# An antibody Fv against the ribonuclease VapC

The target was VapC, a bacterial ribonuclease. The binding site was a mostly helical surface bordered by loops, mixing hydrophobic side chains with polar and charged ones.

Target sequence: MGLMLNTNVFIHSERSKSQIDFSPWEEYGDVYISAVTVSELLVGVHYADNESRRARRSAFVESILSKVPVLDFNTEVARVHAGLFASLSRQGMMIGAHDLIISATALVHNCAVLTENKNEFERVPGLETILFIKT

Starting Fv: VH: EVKLVESEGGLVQPGSSMKFSCTASGFSLSEFVMAWVRQVPGKGLEWVANINQDGSIKDYLDSLKSRFIISRDNAKNILYLQMSSLKSEDTATYYCARYHKHGTFDYWGQGTTLTVSS VL: DIVMTQSQKFMSTSVGDRVSVTCKASQNVLKFLAWYQQKPGQSPKALIYSANKRFSGVPDRFTGSGSGTDFTLTINNVQSEDLAYFCQQSYGEGDTFGGGTKLEIK

Predicted structure:
Amino acid sequence: MGLMLNTNVFIHSERSKSQIDFSPWEEYGDVYISAVTVSELLVGVHYADNESRRARRSAFVESILSKVPVLDFNTEVARVHAGLFASLSRQGMMIGAHDLIISATALVHNCAVLTENKNEFERVPGLETILFIKT
Amino acid sequence: EVKLVESEGGLVQPGSSMKFSCTASGFSLSEFVMAWVRQVPGKGLEWVANINQDGSIKDYLDSLKSRFIISRDNAKNILYLQMSSLKSEDTATYYCARYHKHGTFDYWGQGTTLTVSS
Amino acid sequence: DIVMTQSQKFMSTSVGDRVSVTCKASQNVLKFLAWYQQKPGQSPKALIYSANKRFSGVPDRFTGSGSGTDFTLTINNVQSEDLAYFCQQSYGEGDTFGGGTKLEIK
């Protein structure tokens, strides 16, 4: 089983300038991120308000990309995403668009999602969510 | 305690109209997606319609959407099913049901029986 | 439409037995699968949601398993009642139910 990291986990690490300790979650095996999470992190690089901040954020994102496999939004993920979209919409339980893509990616790849806010992800049947608590 | 109570059923002729109500207590209807599910004698359960929290989104079994209208009155805590052009195949016990997360129905009414016969 | 098939309409069993009620979906429904129990003359009662999670108050002798297209409700220590069990999918468009499986207690 793998562990998929949500964007907020990385934002916390970047802001605190500390490395993320994954020891508590070693039992979940390998760590992954969704391509959508990469997009969200890179948006933060483009929104930096000075060159020093931009360089620091870019270095942080590129460090993640060199170490953590990225799981793409491919056709298999898209089929799952469409079913989730239709089901959750009908049930009045829709979640954020990027969180739904992350959920579909995690389901296809048999990953749990590590997040600071598990309320929305818990709406997705069969998705294991793990609360990331800041220290 | 959560409770759902359907209005009285009846015997009607083909082509008739009928309206069921479902009175909710123990919870606010406005917080939940609600549904009607019917049980046809000998054929089991069949989803009829659902309606989102504010009534802006309604969905129907395709074969019924031209004849059945689901609605809600959140101020009175009542769910409705308006049925027109009734046919013998509409004979069933009708249940008001509340969606739980993941699309499961966690609370059902006692059921009300509609018989469409000449 | 997603057709839910419960291939056995009736199952003969005895009190204390372990039985497995099966449900097959015509296409992948992930874990959007619920199980219900119904007694004669009563409304359905929810047992399992998300394929394998019990509702509060449901005894642990009821166990759901499976994902995708093949699902099983396992009932340990069958009790002396004539009950029916239905599966339900809620994936994509519309909810559909299996035809039901009735336990016949010898």

All structures and binding effects here were calculated, and only experiments could confirm them. Antibody residues are marked HC (heavy chain) or LC (light chain) and numbered sequentially along each chain; unmarked residues belong to VapC. Each variant was built from and compared with the parent, the best design at that point.

## The hydrophobic patch and the CDR-H3 edge

The first variant changed F to W at LC position 32 and E to S at LC position 93, and it underperformed badly in silico. LC F32 had rested against L84, S87 and P125, while LC E93 only grazed R90. The larger indole may have crowded this patch, but the complex could not be modelled reliably.

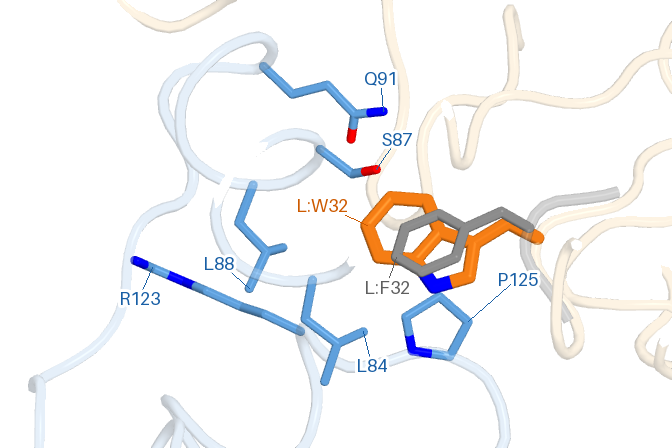
F to W at LC position 32 near L84, S87 and P125, with the old side chain gray, the new one orange and target residues blue. The close-ups each come from a single predicted structure, whose polar contacts are dashed; some don't hold up in repeat predictions, and the text doesn't count them.

With H to Q at HC position 102 and E to D at LC position 93, predicted affinity fell sharply. HC H102 had hydrogen-bonded to the E122 backbone and lain against R123 and P125. Glutamine can donate a similar bond but lacks the flat ring, a possible cost that the uncertain pose left unconfirmed.

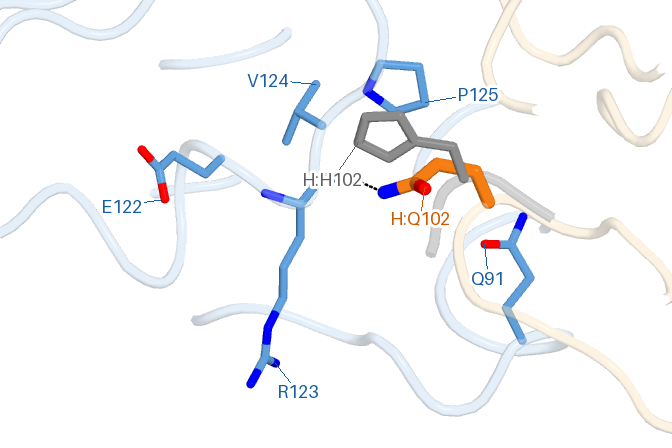
H to Q at HC position 102, beside E122, R123 and P125.

## CDR-L3 and the helix face

Changing T to A at HC position 104 and Y to F at LC position 91 left predicted affinity about level, and the parent was kept. Neither residue at HC position 104 made a lasting target contact. LC F91 covered G83 as the tyrosine had, suggesting that the hydroxyl was dispensable.

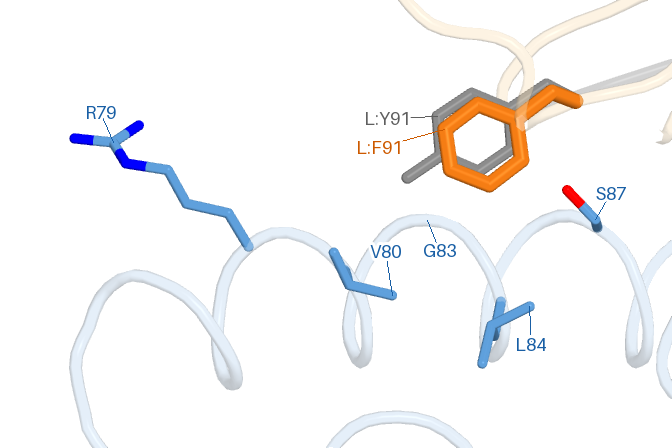
Y to F at LC position 91, near V80, G83 and L84.

Y to K at LC position 91, together with G to S at LC position 94, produced a large decrease in predicted affinity. No dependable pose emerged. Glycine leaves a helix surface exposed, so G83 plausibly suited an aromatic ring better than a flexible, charged lysine. LC G94 had only brushed R90, though replacing it could have altered the loop's shape.

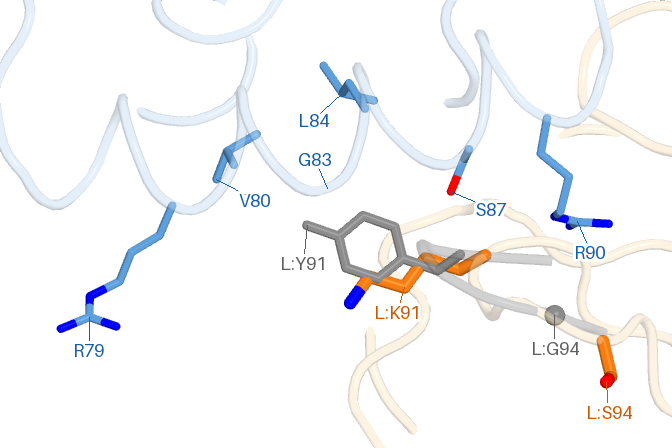
Y to K at LC position 91 and G to S at LC position 94, with G83, S87 and R90.

## The heavy chain around R90

A variant carrying Q to L at HC position 53 and Y to L at HC position 99 fell far behind the parent in silico. HC Q53 had been marginally in contact with G92, and HC Y99 had hydrogen-bonded to R90. Leucine's side chain cannot form that bond, which may help explain why the Fv was not convincingly placed.

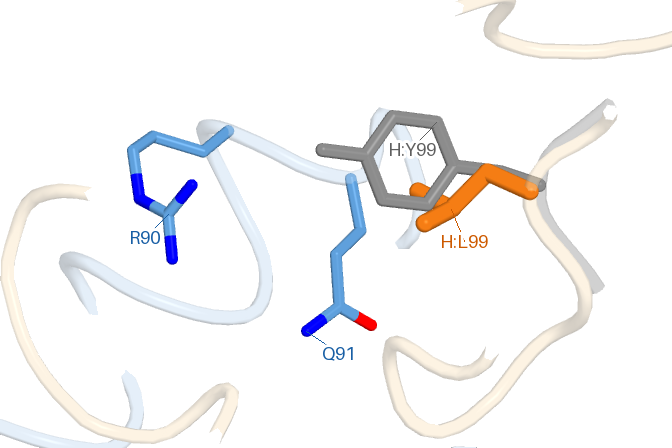
Y to L at HC position 99, next to R90 and Q91.

## CDR-L1 and the neighboring loops

K to A at LC position 31, combined with Y to F at LC position 91, outperformed the parent by a wide margin in silico. LC K31 had touched P125 and G126, whereas alanine touched only P125. LC F91 stayed over G83, and LC F32 gained contact with L88.

Because the position 91 substitution had appeared in a neutral pair, the alanine was the likelier contributor, although neither was tested alone. Removing a long cationic side chain may have let CDR-L1 settle against the hydrophobic patch. This variant became the parent.

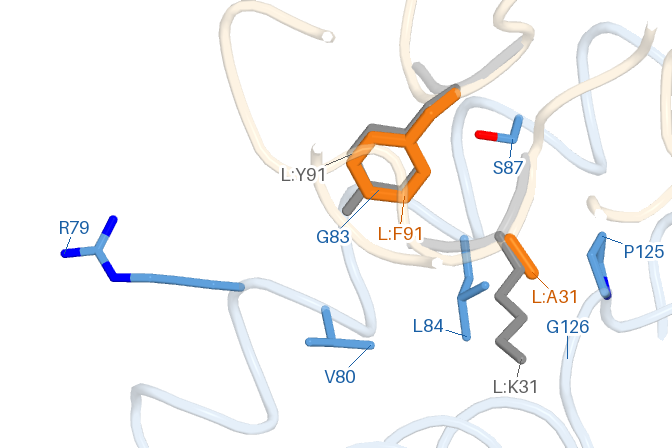
K to A at LC position 31 and Y to F at LC position 91, with P125, G126 and G83.

Predicted affinity dropped steeply with Y to Q at HC position 99 and F to K at LC position 32. The substitutions removed both the tyrosine bonded to R90 and the ring lying against L84, S87, L88 and P125. Burying a charge among leucines would be costly, but the pose was too uncertain to show whether that happened.

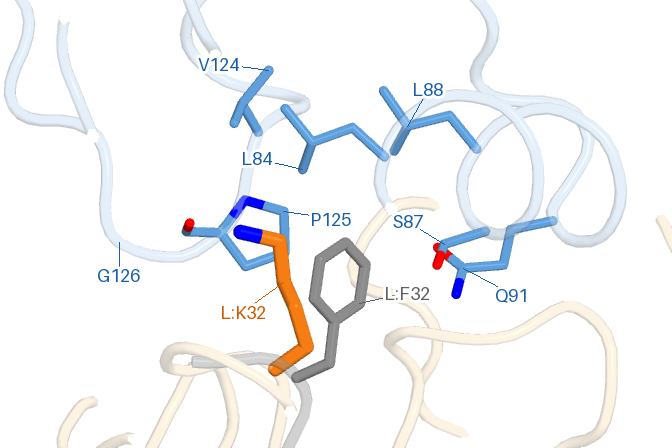
F to K at LC position 32, overlaid on the parent's pose near L84, L88 and P125.

## The surface from G83 to R90

The next variant, Y to R at HC position 99 with G to V at LC position 92, strongly underperformed in silico. Its binding mode was unresolved. Arginine could have repelled R90, the tyrosine's former partner. LC G92 had hydrogen-bonded to S87 through its backbone, a close approach that branched valine might have obstructed.

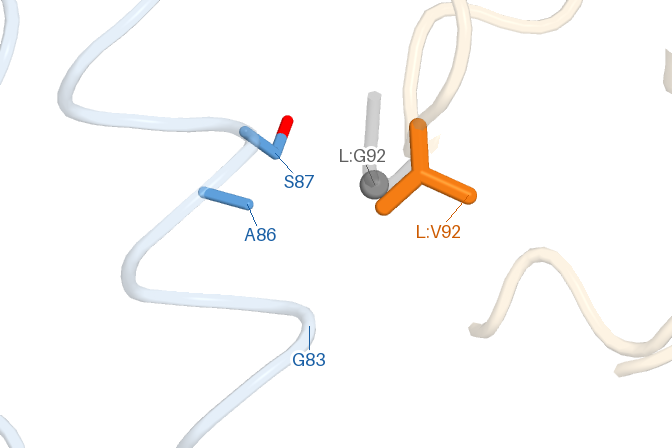
G to V at LC position 92, near G83, A86 and S87.

Substituting L to K at LC position 30 and F to Q at LC position 91 greatly decreased predicted affinity. LC L30 had made glancing contact with V80, L84 and L107, and LC F91 had covered G83. Charged or polar replacements probably suited this nonpolar surface poorly, though no trustworthy pose supported a closer reading.

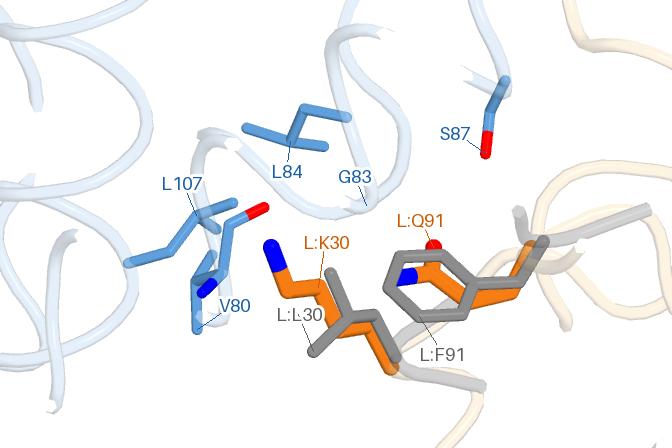
L to K at LC position 30 and F to Q at LC position 91, overlaid on the parent's pose near V80, G83, L84 and L107.

F to Y at LC position 91 and G to Q at LC position 92 together lowered predicted affinity considerably. The restored tyrosine still lay over G83, but LC Q92 lost glycine's backbone hydrogen bond to S87 and only skimmed G83. That loss suggested the loop fitted best without a side chain at position 92, although the tyrosine may also have contributed.

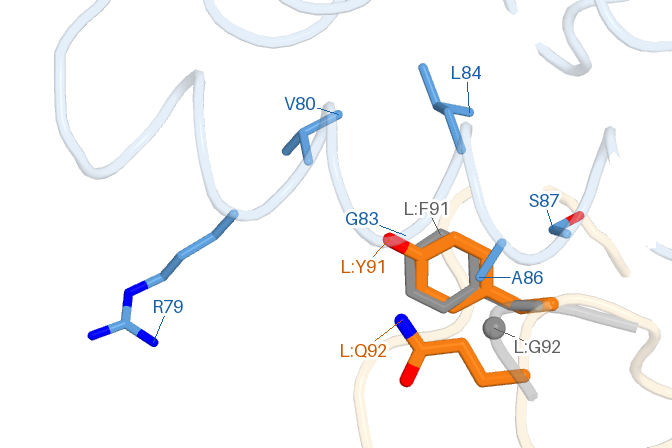
F to Y at LC position 91 and G to Q at LC position 92, with G83, A86 and S87.

## The heavy-chain loops and the rim of the site

Pairing H to Q at HC position 102 with F to Y at LC position 91 gave a variant that heavily underperformed in silico. HC Q102 kept the hydrogen bond to the E122 backbone but lost the packing against R123 and P125. LC Y91 stayed over G83 and added a backbone bond to S87, while HC K101 met M93 and LC S50 met P125. These gains evidently did not compensate, consistent with the histidine ring mattering beyond its hydrogen bond.

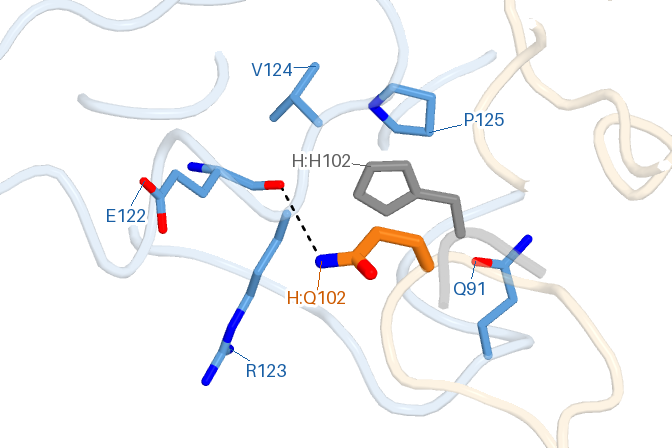
H to Q at HC position 102, with E122, R123 and P125.

With V to A at HC position 33 and E to D at LC position 93, predicted affinity increased. HC A33 retained contact with Q91, and LC D93 lightly touched A86 as well as R90. HC Q53 came to rest against G92, and HC I57 against S89 and R90, although HC D59 lost its salt bridge to R90.

The shorter side chains may have let CDR-H2 move closer, but their separate effects were unknown. Both were carried into the new parent. LC D93 had also appeared in the second variant, which pointed further to HC Q102 as the liability there.

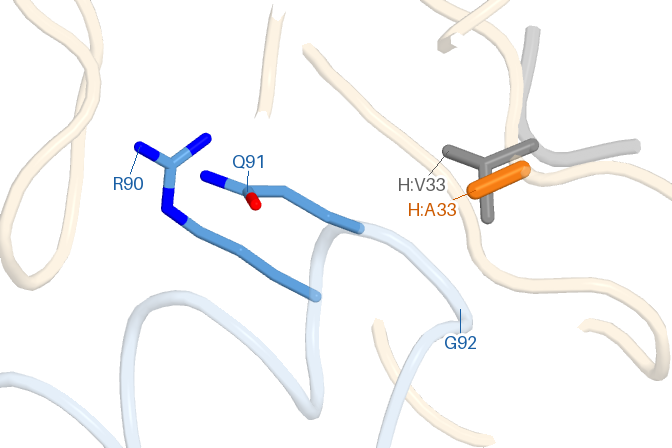
V to A at HC position 33, beside R90, Q91 and G92.

K to M at HC position 101 plus D to E at LC position 95 led to a large fall in predicted affinity. Methionine contacted R123, whereas lysine had lain against M93. LC E95 preserved the salt bridge to R90, but the surrounding network changed. HC Y99 lost its hydrogen bond to R90, HC I57 lost contact with it, and HC N50 switched to bonding its backbone. The longer acid may have displaced the arginine, though either substitution could have been responsible.

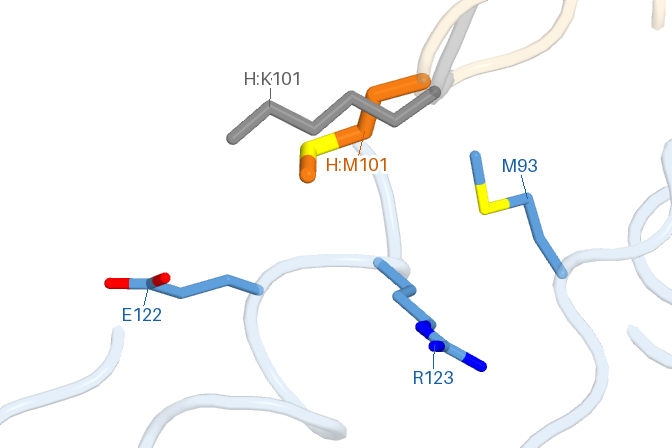
K to M at HC position 101, near M93, E122 and R123.

## The CDR-L3 backbone

A variant with S to N at LC position 90 and G to K at LC position 92 markedly underperformed in silico. In the parent, the backbone of LC S90 bonded to S87, R90 and Q91, and that of LC G92 to S87 and R90. Larger side chains may have distorted this close-fitting loop, but the new pose was too doubtful to interpret.

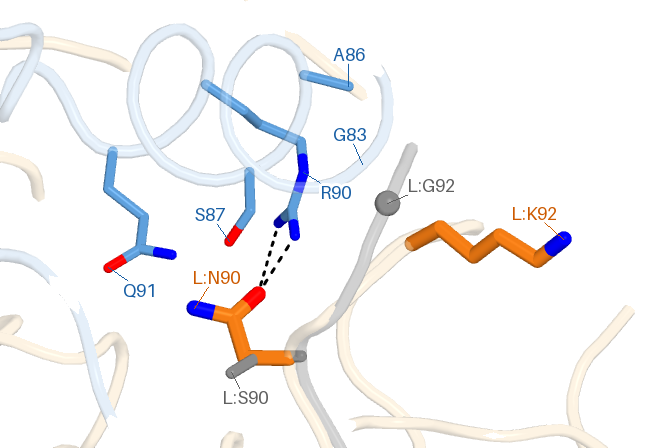
S to N at LC position 90 and G to K at LC position 92, with S87, R90 and Q91.

## The resulting interface

The best design carried V to A at HC position 33, K to A at LC position 31, Y to F at LC position 91 and E to D at LC position 93. It far outperformed the starting Fv in silico, and its interface was modelled with confidence.

Final Fv: VH: EVKLVESEGGLVQPGSSMKFSCTASGFSLSEFAMAWVRQVPGKGLEWVANINQDGSIKDYLDSLKSRFIISRDNAKNILYLQMSSLKSEDTATYYCARYHKHGTFDYWGQGTTLTVSS VL: DIVMTQSQKFMSTSVGDRVSVTCKASQNVLAFLAWYQQKPGQSPKALIYSANKRFSGVPDRFTGSGSGTDFTLTINNVQSEDLAYFCQQSFGDGDTFGGGTKLEIK

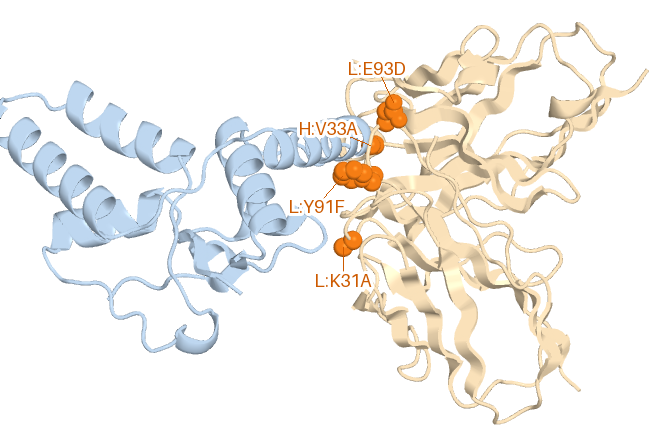
The final complex, with VapC pale blue, the Fv pale orange and side chains that differ from the start as orange spheres.

Substitutions were always paired, so preferences at single positions remained inferences. The predictions favored surrounding R90 with a short acid at LC position 95 and hydrogen-bonding partners in HC Y99 and HC N50. They also favored a compact CDR-L3, with LC S90, LC G92 and LC G94 presenting backbone groups to the S87, R90 and Q91 region.

Rings suited the neighboring surfaces in the models: LC F32 against L84, L88 and P125, LC F91 over G83, and HC H102 against R123 and P125. Small residues at LC position 31 and HC position 33 accompanied the predicted gains. The calculations argued against lysine at LC positions 30 to 32 or 91, tryptophan at LC position 32, added bulk at LC position 92, and replacing HC Y99 or HC H102.